Biochemist: A lysine stands out among the acidic residues on one helix of our target, a YhbY family RNA-binding protein from Clostridia.

Target: MITGKKRARLRAMANGIRPVVNIGKDGINETVLASIEDALEARELIKINVMENSPISIKDAIDLITEKLKAEPIQVIGKRFVIYRRSTRKPRIEV

Starting nanobody, numbered sequentially: QVQLQESGGGLVQPGGSLRLSCAASGSLFRIYSVGWYRQPPGKQREWVATILTSGKAIYADSVKGRFAISRDNAKNTVYLQMNDLKPEDTAVYYCNAGRGRDTSWGQGTQVTVSS

Here is the predicted structure of the unmutated complex.
């Protein structure tokens, strides 16, 4: 879905954003998923932190979240990852 | 909308096995990611395992290697095979089918692991 040029732009933007969601000891439960959904609609490009006490690896968290919420994986840095999804209400990131 | 019903819970000794089933009604089961969650006594509901629409299975670290999740789209059913059960696996187990904000929960099935 995303072109290589758009992906490169999103990766560059991702360097400047701070995590807005943490995945903690309960893993990716309904509360975490709701927080991610809201953040995607508000910001489109978000960074998620997988805490040390989390029962899920960063790789599996990316796969679960991107498939379940229909988001694109953009970047992985340590215990953080960045995903993108165009907002239905307020699109703001253009290619 | 998907409606879900869990079954297969029960009392088992440590080291034993149980197989949980999550049967779905509704026409679009194959497009949902299905997960198992559990609520131990006095604790919040925690994630256990998820099977993606592709068939990829993802597990919490505490159950990896002991539990196996699978799906049968022809029967609209997801299974959780639980092996080498431990007392800390005691909980009410719920299945959840989700696609974005469209989410459904079952009523839960009790699993008790006690010596």
């Amino acid at each position: 879905m995303i072109t290589g040029k758009k992906r490169a732009r999103l990766r560059a933007m991702a360097n400047g954003i701070r995590p807005v969601v943490n995945i903690g000891k309960d893993g990716i439960n309904e509360t975490v998923l709701a927080s991610i959904e809201d953040a995607l609609e508000a910001r489109e490009l978000i960074k998620i932190n997988v805490m040390e006490n989390s029962p899920i690896s960063i790789k599996d968290a990316i796969d679960l979240i991107t498939e379940k919420l229909k988001a694109e994986p953009i970047q992985v840095i340590g215990k953080r990852f960045v995903i993108y999804r165009r907002s239905t209400r307020k699109p703001r990131i253009e290619v | 909308q998907v409606q879900l019903q869990e079954s297969g819970g029960g009392l088992v000794q440590p080291g034993g096995s149980l197989r949980l089933s999550c049967a779905a009604s509704g026409s679009l089961f194959r497009i949902y990611s299905v997960g198992w969650y559990r609520q131990p006594p006095g604790k919040q509901r925690e994630w256990v395992a998820t099977i993606l629409t592709s068939g990829k299975a993802i597990y919490a670290d505490s159950v990896k290697g002991r539990f196996a999740i699978s799906r049968d789209n022809a029967k609209n059913t997801v299974y959780l095979q639980m092996n080498d059960l431990k007392p800390e696996d005691t909980a009410v187990y719920y299945c959840n089918a989700g696609r974005g904000r469209d989410t459904s929960w079952g009523q839960g099935t009790q699993v008790t692991v006690s010596s």

Structural biologist: That is the target's Lys68, which the binder's CDR3 touches while CDR2 lies alongside. All structures and binding outcomes here are computed, not measured.

Biochemist: Does R99W retain, exceed or fall short of the starting design's binding?

Structural biologist: It far exceeds it in the prediction and becomes the running best. In CDR3, Arg99 sits near the target's Lys70, whereas tryptophan packs against both Lys68 and Lys70. Removing that repulsion probably helps.

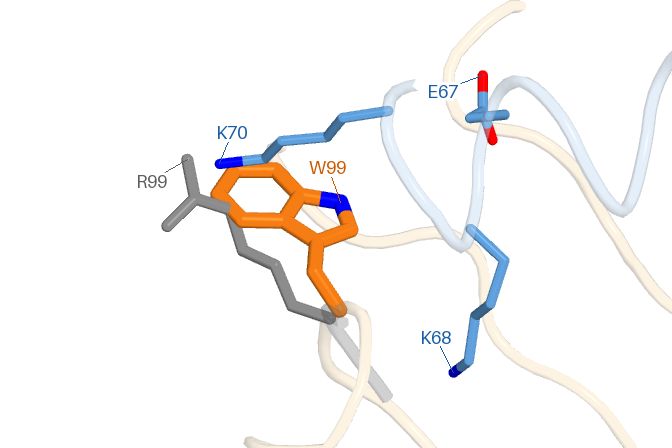
R99W beside target Lys68 and Lys70, with the old side chain gray, the new orange and target residues blue. The close-ups each come from a single predicted structure, whose polar contacts are dashed; only those that persist from model to model count as bonds in the text.

Biochemist: How does L52D/T53K/G100S affect affinity?

Structural biologist: Predicted affinity drops sharply, and no reliable pose emerges. In CDR2, Leu52 ordinarily rests against the target's Asp63 and Glu67, and Thr53 hydrogen-bonds to Glu67. Aspartate may be repelled there, but the swaps are confounded.

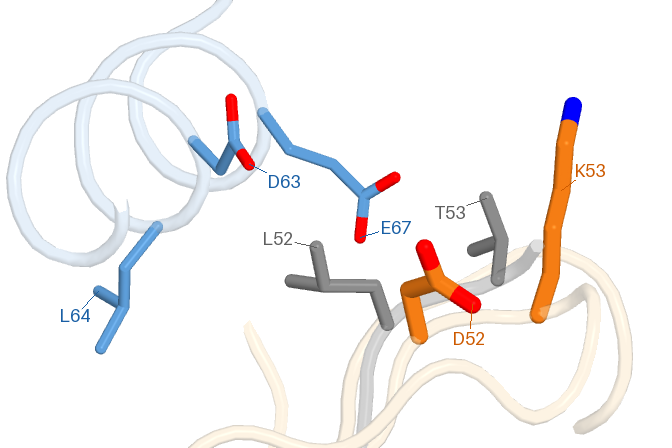
L52D and T53K overlaid on the earlier pose, near target Asp63 and Glu67.

Biochemist: Should I prioritize W99V/G100S?

Structural biologist: Yes, predicted binding rises, and both swaps carry forward. Valine still touches the target's Lys70, so a large ring seems unnecessary. Serine keeps glycine's backbone hydrogen bond to target Lys68 and adds a bond to Arg85. Neither swap can take sole credit.

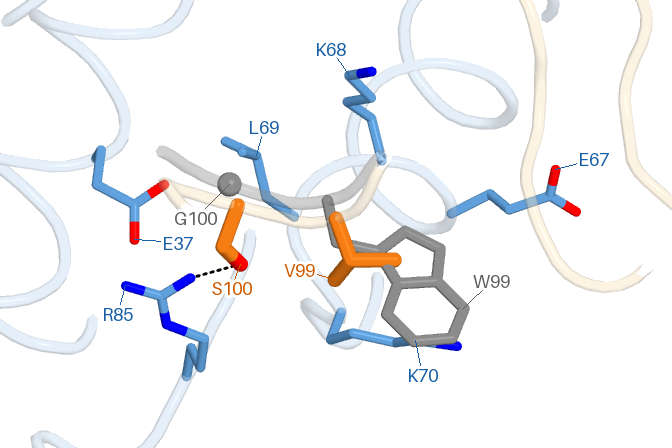
W99V and G100S near target Lys68, Lys70 and Arg85.

Biochemist: Does T50F outperform the running best?

Structural biologist: No, it is predicted to underperform badly. Either side chain at this CDR2 position meets the target's Leu64, but the binder's Arg45 loses contacts with target Asn29 and Glu30. The ring may shift the framework away.

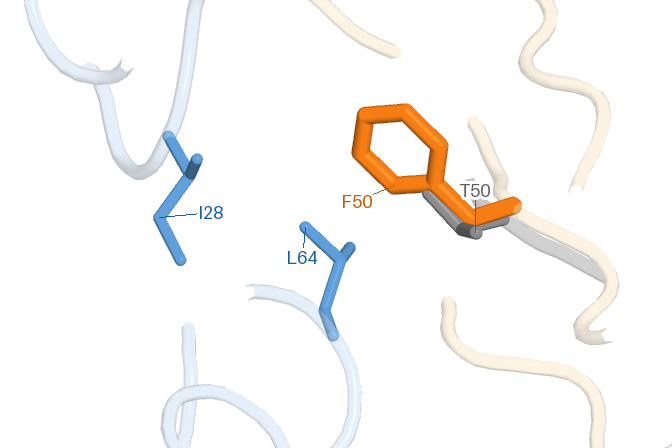
T50F near target Ile28 and Leu64.

Biochemist: How would L52N change the interaction?

Structural biologist: It would weaken it greatly, by prediction, leaving no dependable pose. Leucine lies against the target's Glu67. Asparagine is similar in size but polar, which suggests that nonpolar packing matters even beside an acid.

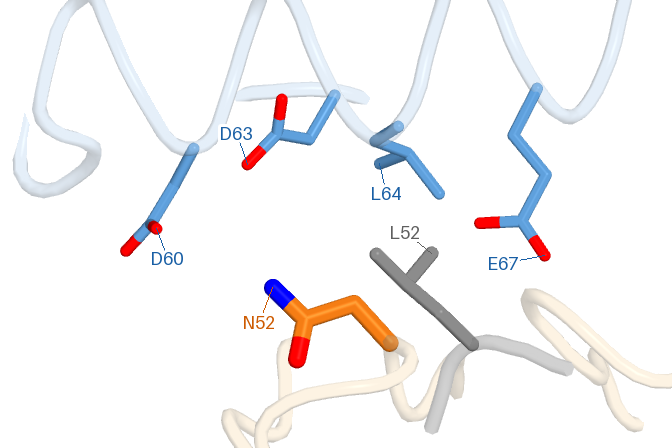
L52N near target Asp63, Leu64 and Glu67.

Biochemist: Does T53W/G98K match the running best?

Structural biologist: It falls far short in the prediction, with its placement uncertain. Thr53 normally hydrogen-bonds to the target's Glu67, and the backbone of Gly98 in CDR3 to its Lys68. Either larger residue could disrupt these close approaches.

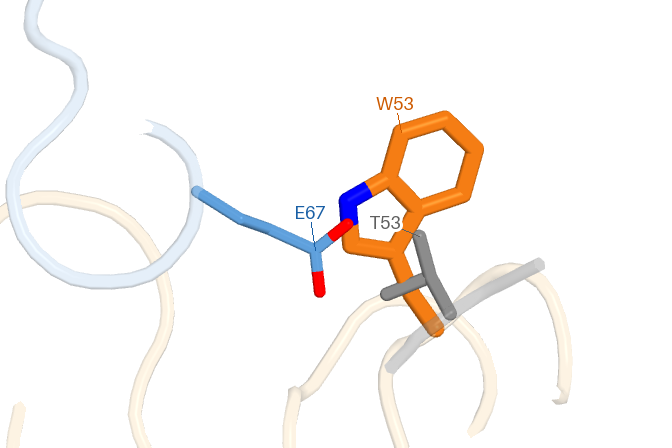
T53W overlaid on the earlier pose, beside target Glu67.

Biochemist: What does S100G/T103S do to affinity?

Structural biologist: Nothing discernible is predicted, so the running best stands. Glycine loses the bond to the target's Arg85 but keeps the backbone bond to Lys68, which binder residue 103 only grazes either way. The hydroxyl of Ser100 looks dispensable.

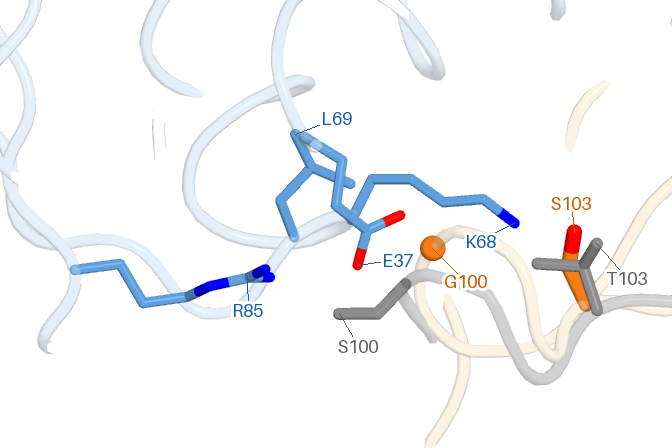
S100G and T103S near target Lys68 and Arg85.

Biochemist: Is A97I/G98A worth prioritizing?

Structural biologist: No, predicted binding falls steeply and no pose is convincing. Ala97 only brushes the target's Lys68, while Gly98 bonds to it through the backbone. Added bulk at either position might distort CDR3.

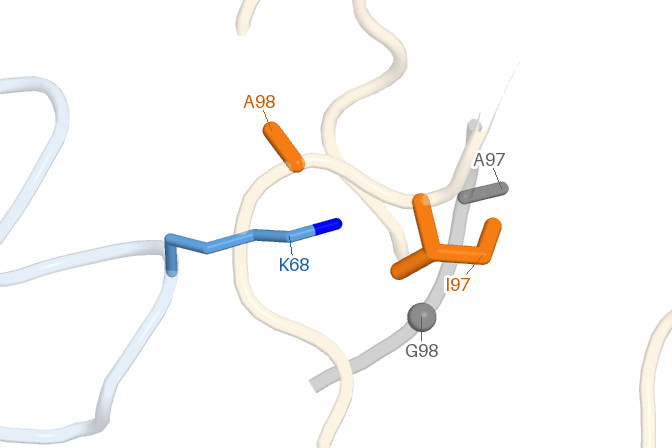
A97I and G98A overlaid on the earlier pose, beside target Lys68.

Biochemist: Is it fair to say T50W beats the running best?

Structural biologist: No, it is predicted to do far worse. Tryptophan keeps threonine's contact with the target's Leu64 and reaches Lys68, yet the binder's Arg45 again loses contacts with target Asn29 and Glu30. Both aromatics seem too bulky here.

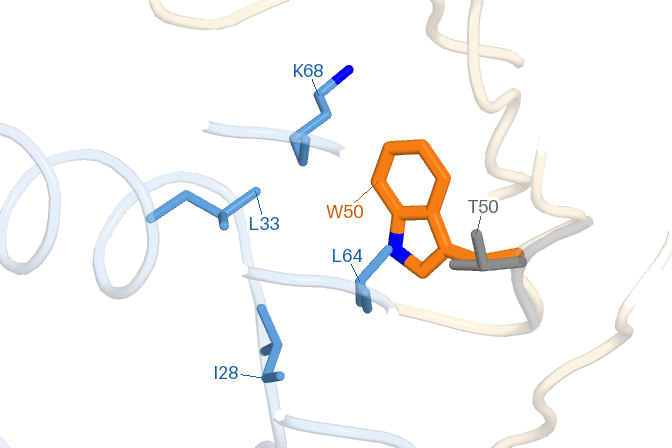
T50W among target Ile28, Leu33, Leu64 and Lys68.

Biochemist: How would S33Q/Y59V/T103D alter binding?

Structural biologist: It is predicted to strengthen it, and all three swaps join the running best. In CDR1, Ser33 hardly reaches the target, whereas glutamine hydrogen-bonds to its Glu67 and Leu64 backbone and packs against Leu64 and Lys68. Asp103 turns a glancing contact with that lysine into a salt bridge. Binder residue 59 stays peripheral. The new polar contacts plausibly explain the gain, though no swap is isolated.

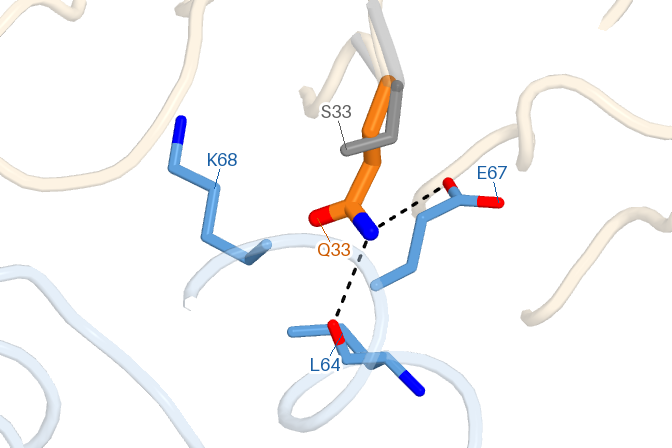
S33Q beside target Leu64, Glu67 and Lys68.

Biochemist: Does S100L retain, exceed or fall short of that binding?

Structural biologist: It falls short in the prediction. Leucine keeps serine's backbone bond to the target's Lys68 and adds packing against Leu69 and Lys70, so the contacts don't explain the loss.

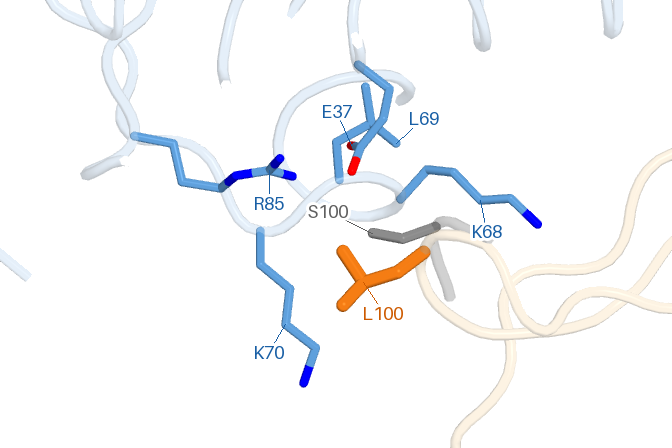
S100L near target Lys68, Leu69 and Lys70.

Biochemist: What is the effect of G98D/S100D on affinity?

Structural biologist: Predicted affinity decreases greatly, and the binder adopts a different pose. Both positions give up backbone bonds to the target's Lys68, with Asp98 pairing instead with target Arg11 and Asp100 with Arg7. Those salt bridges evidently don't compensate.

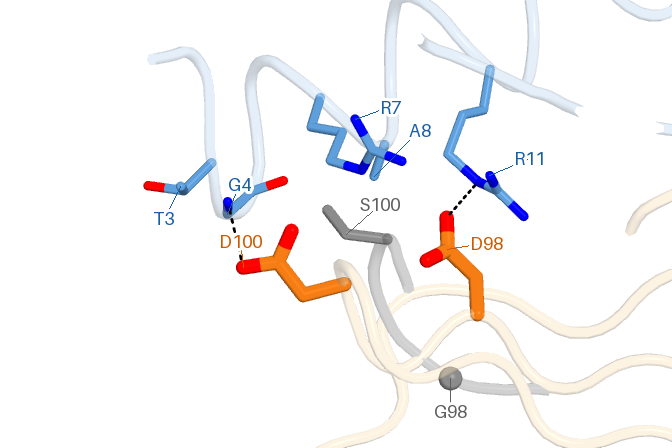
G98D and S100D near target Arg7 and Arg11, with the old binder overlaid on the new pose.

Biochemist: Should R101K/D103E be a priority?

Structural biologist: No, expected binding drops a long way. In CDR3, Arg101 packs on the target's Glu37 and pairs with Asp38, while lysine holds no lasting contact. Glu103 keeps the salt bridge to target Lys68 but loses aspartate's packing. Preserving charge is apparently not enough.

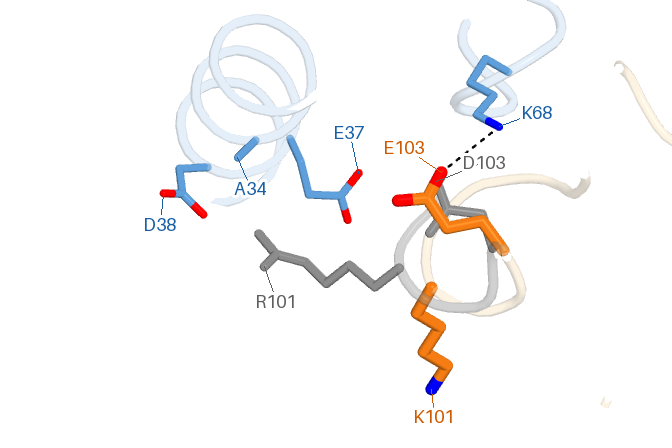
R101K and D103E near target Glu37, Asp38 and Lys68.

Biochemist: Does L52Y outperform the running best?

Structural biologist: No, it is far poorer in the prediction, with no trustworthy pose. Tyrosine may be too large for leucine's place against the target's Glu67. Together with asparagine, it suggests that both shape and nonpolar character count.

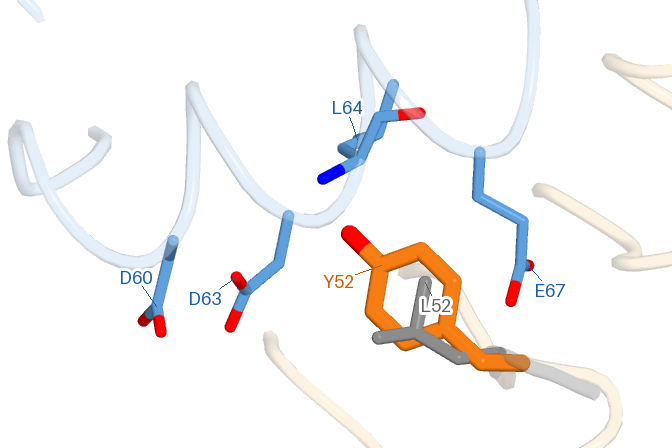
L52Y overlaid on the earlier pose, near target Asp63 and Glu67.

Biochemist: How would L52T/I58V/D103R change things?

Structural biologist: Modelled binding weakens severely, and the pose is unresolved. The swaps shorten the binder's Leu52, against target Glu67, and Ile58, against target Ile56 and Asp60. They also put a positive charge where aspartate pairs with target Lys68. Any of these could hurt.

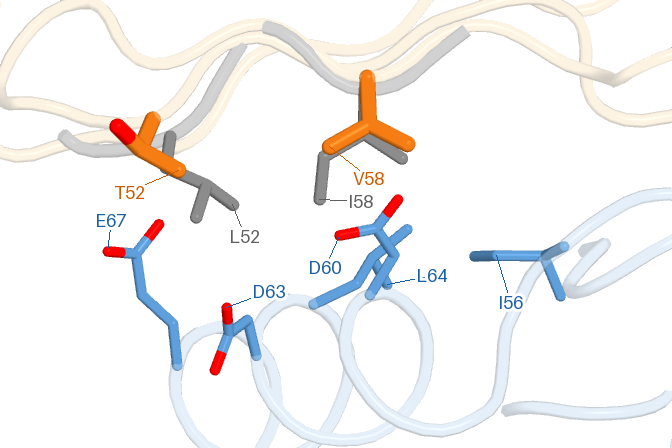
L52T and I58V overlaid on the earlier pose, near target Ile56, Asp60 and Glu67.

Biochemist: Does I58V/N96S hold on to the running best's binding?

Structural biologist: It falls well short, by prediction, without a credible pose. Valine trims the CDR2 contact with the target's Ile56, and serine may be too short for Asn96's hydrogen bond to target Lys68. This step cannot separate the two.

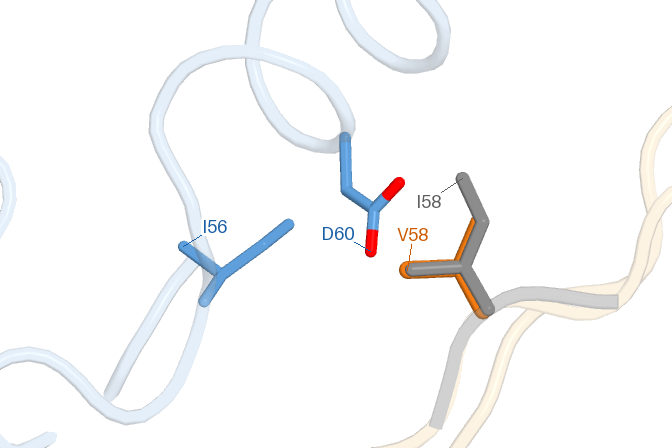
I58V beside target Ile56 and Asp60.

Biochemist: How does S54A affect affinity?

Structural biologist: No clear change is predicted, and the running best stays. Ser54 in CDR2 only skims the target's Glu67 and alanine makes no steady contact, so little seems to be at stake.

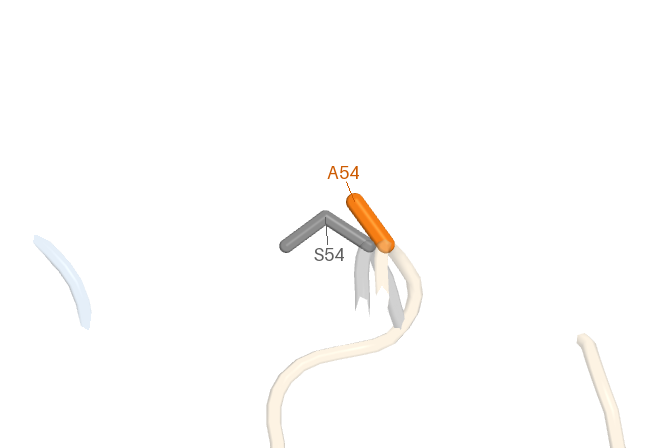
S54A, with no target residue close enough to draw.

Biochemist: Should I prioritize I58Y?

Structural biologist: No, predicted binding falls heavily, and no pose inspires confidence. Isoleucine fits against the target's Ile56 and Asp60, where an aromatic ring probably lacks room.

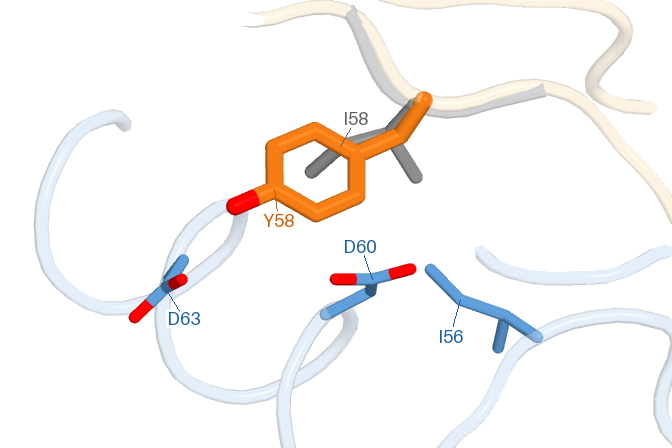
I58Y overlaid on the earlier pose, near target Ile56, Asp60 and Asp63.

Biochemist: Which design comes out best overall?

Structural biologist: The one carrying S33Q/Y59V/R99V/G100S/T103D. It is predicted to bind far better than the start, with a confidently modelled interface.

Its sequence: QVQLQESGGGLVQPGGSLRLSCAASGSLFRIYQVGWYRQPPGKQREWVATILTSGKAIVADSVKGRFAISRDNAKNTVYLQMNDLKPEDTAVYYCNAGVSRDDSWGQGTQVTVSS

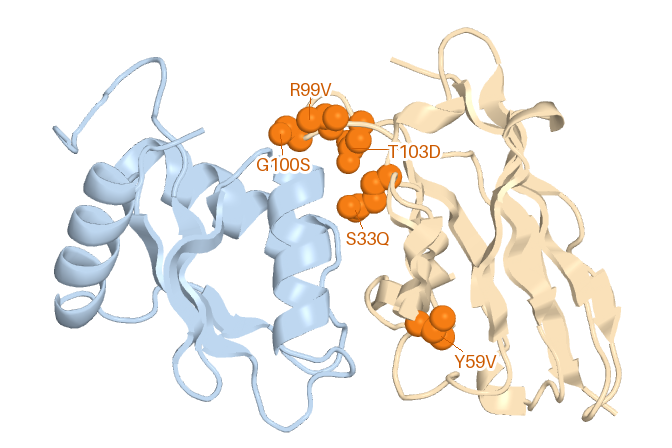
The final complex, with the target pale blue, the binder pale orange and side chains that differ from the start as orange spheres.

Biochemist: So what does this target want from a binder?

Structural biologist: The predictions favor surrounding its Lys68 with the binder's Gln33, Asn96, Asp103 and the backbones of residues 98 and 100. They favor a neutral, nonpolar residue 99 beside target Lys70, and arginine at 101 facing target Glu37 and Asp38.

In CDR2, they favor compact Thr50 against target Leu64, Leu52 and hydrogen-bonding Thr53 against target Glu67, and Ile58 against target Ile56. The binder's Lys56 pairs with target Asp60 and Asp63, and its framework Arg45, Trp47 and Asp61 add contacts, though no step varies those four.

They disfavor aromatics at binder positions 50, 52 and 58, polar replacements for Leu52, and leucine at 100. Every variant replacing Gly98 also fares badly, though always alongside another swap.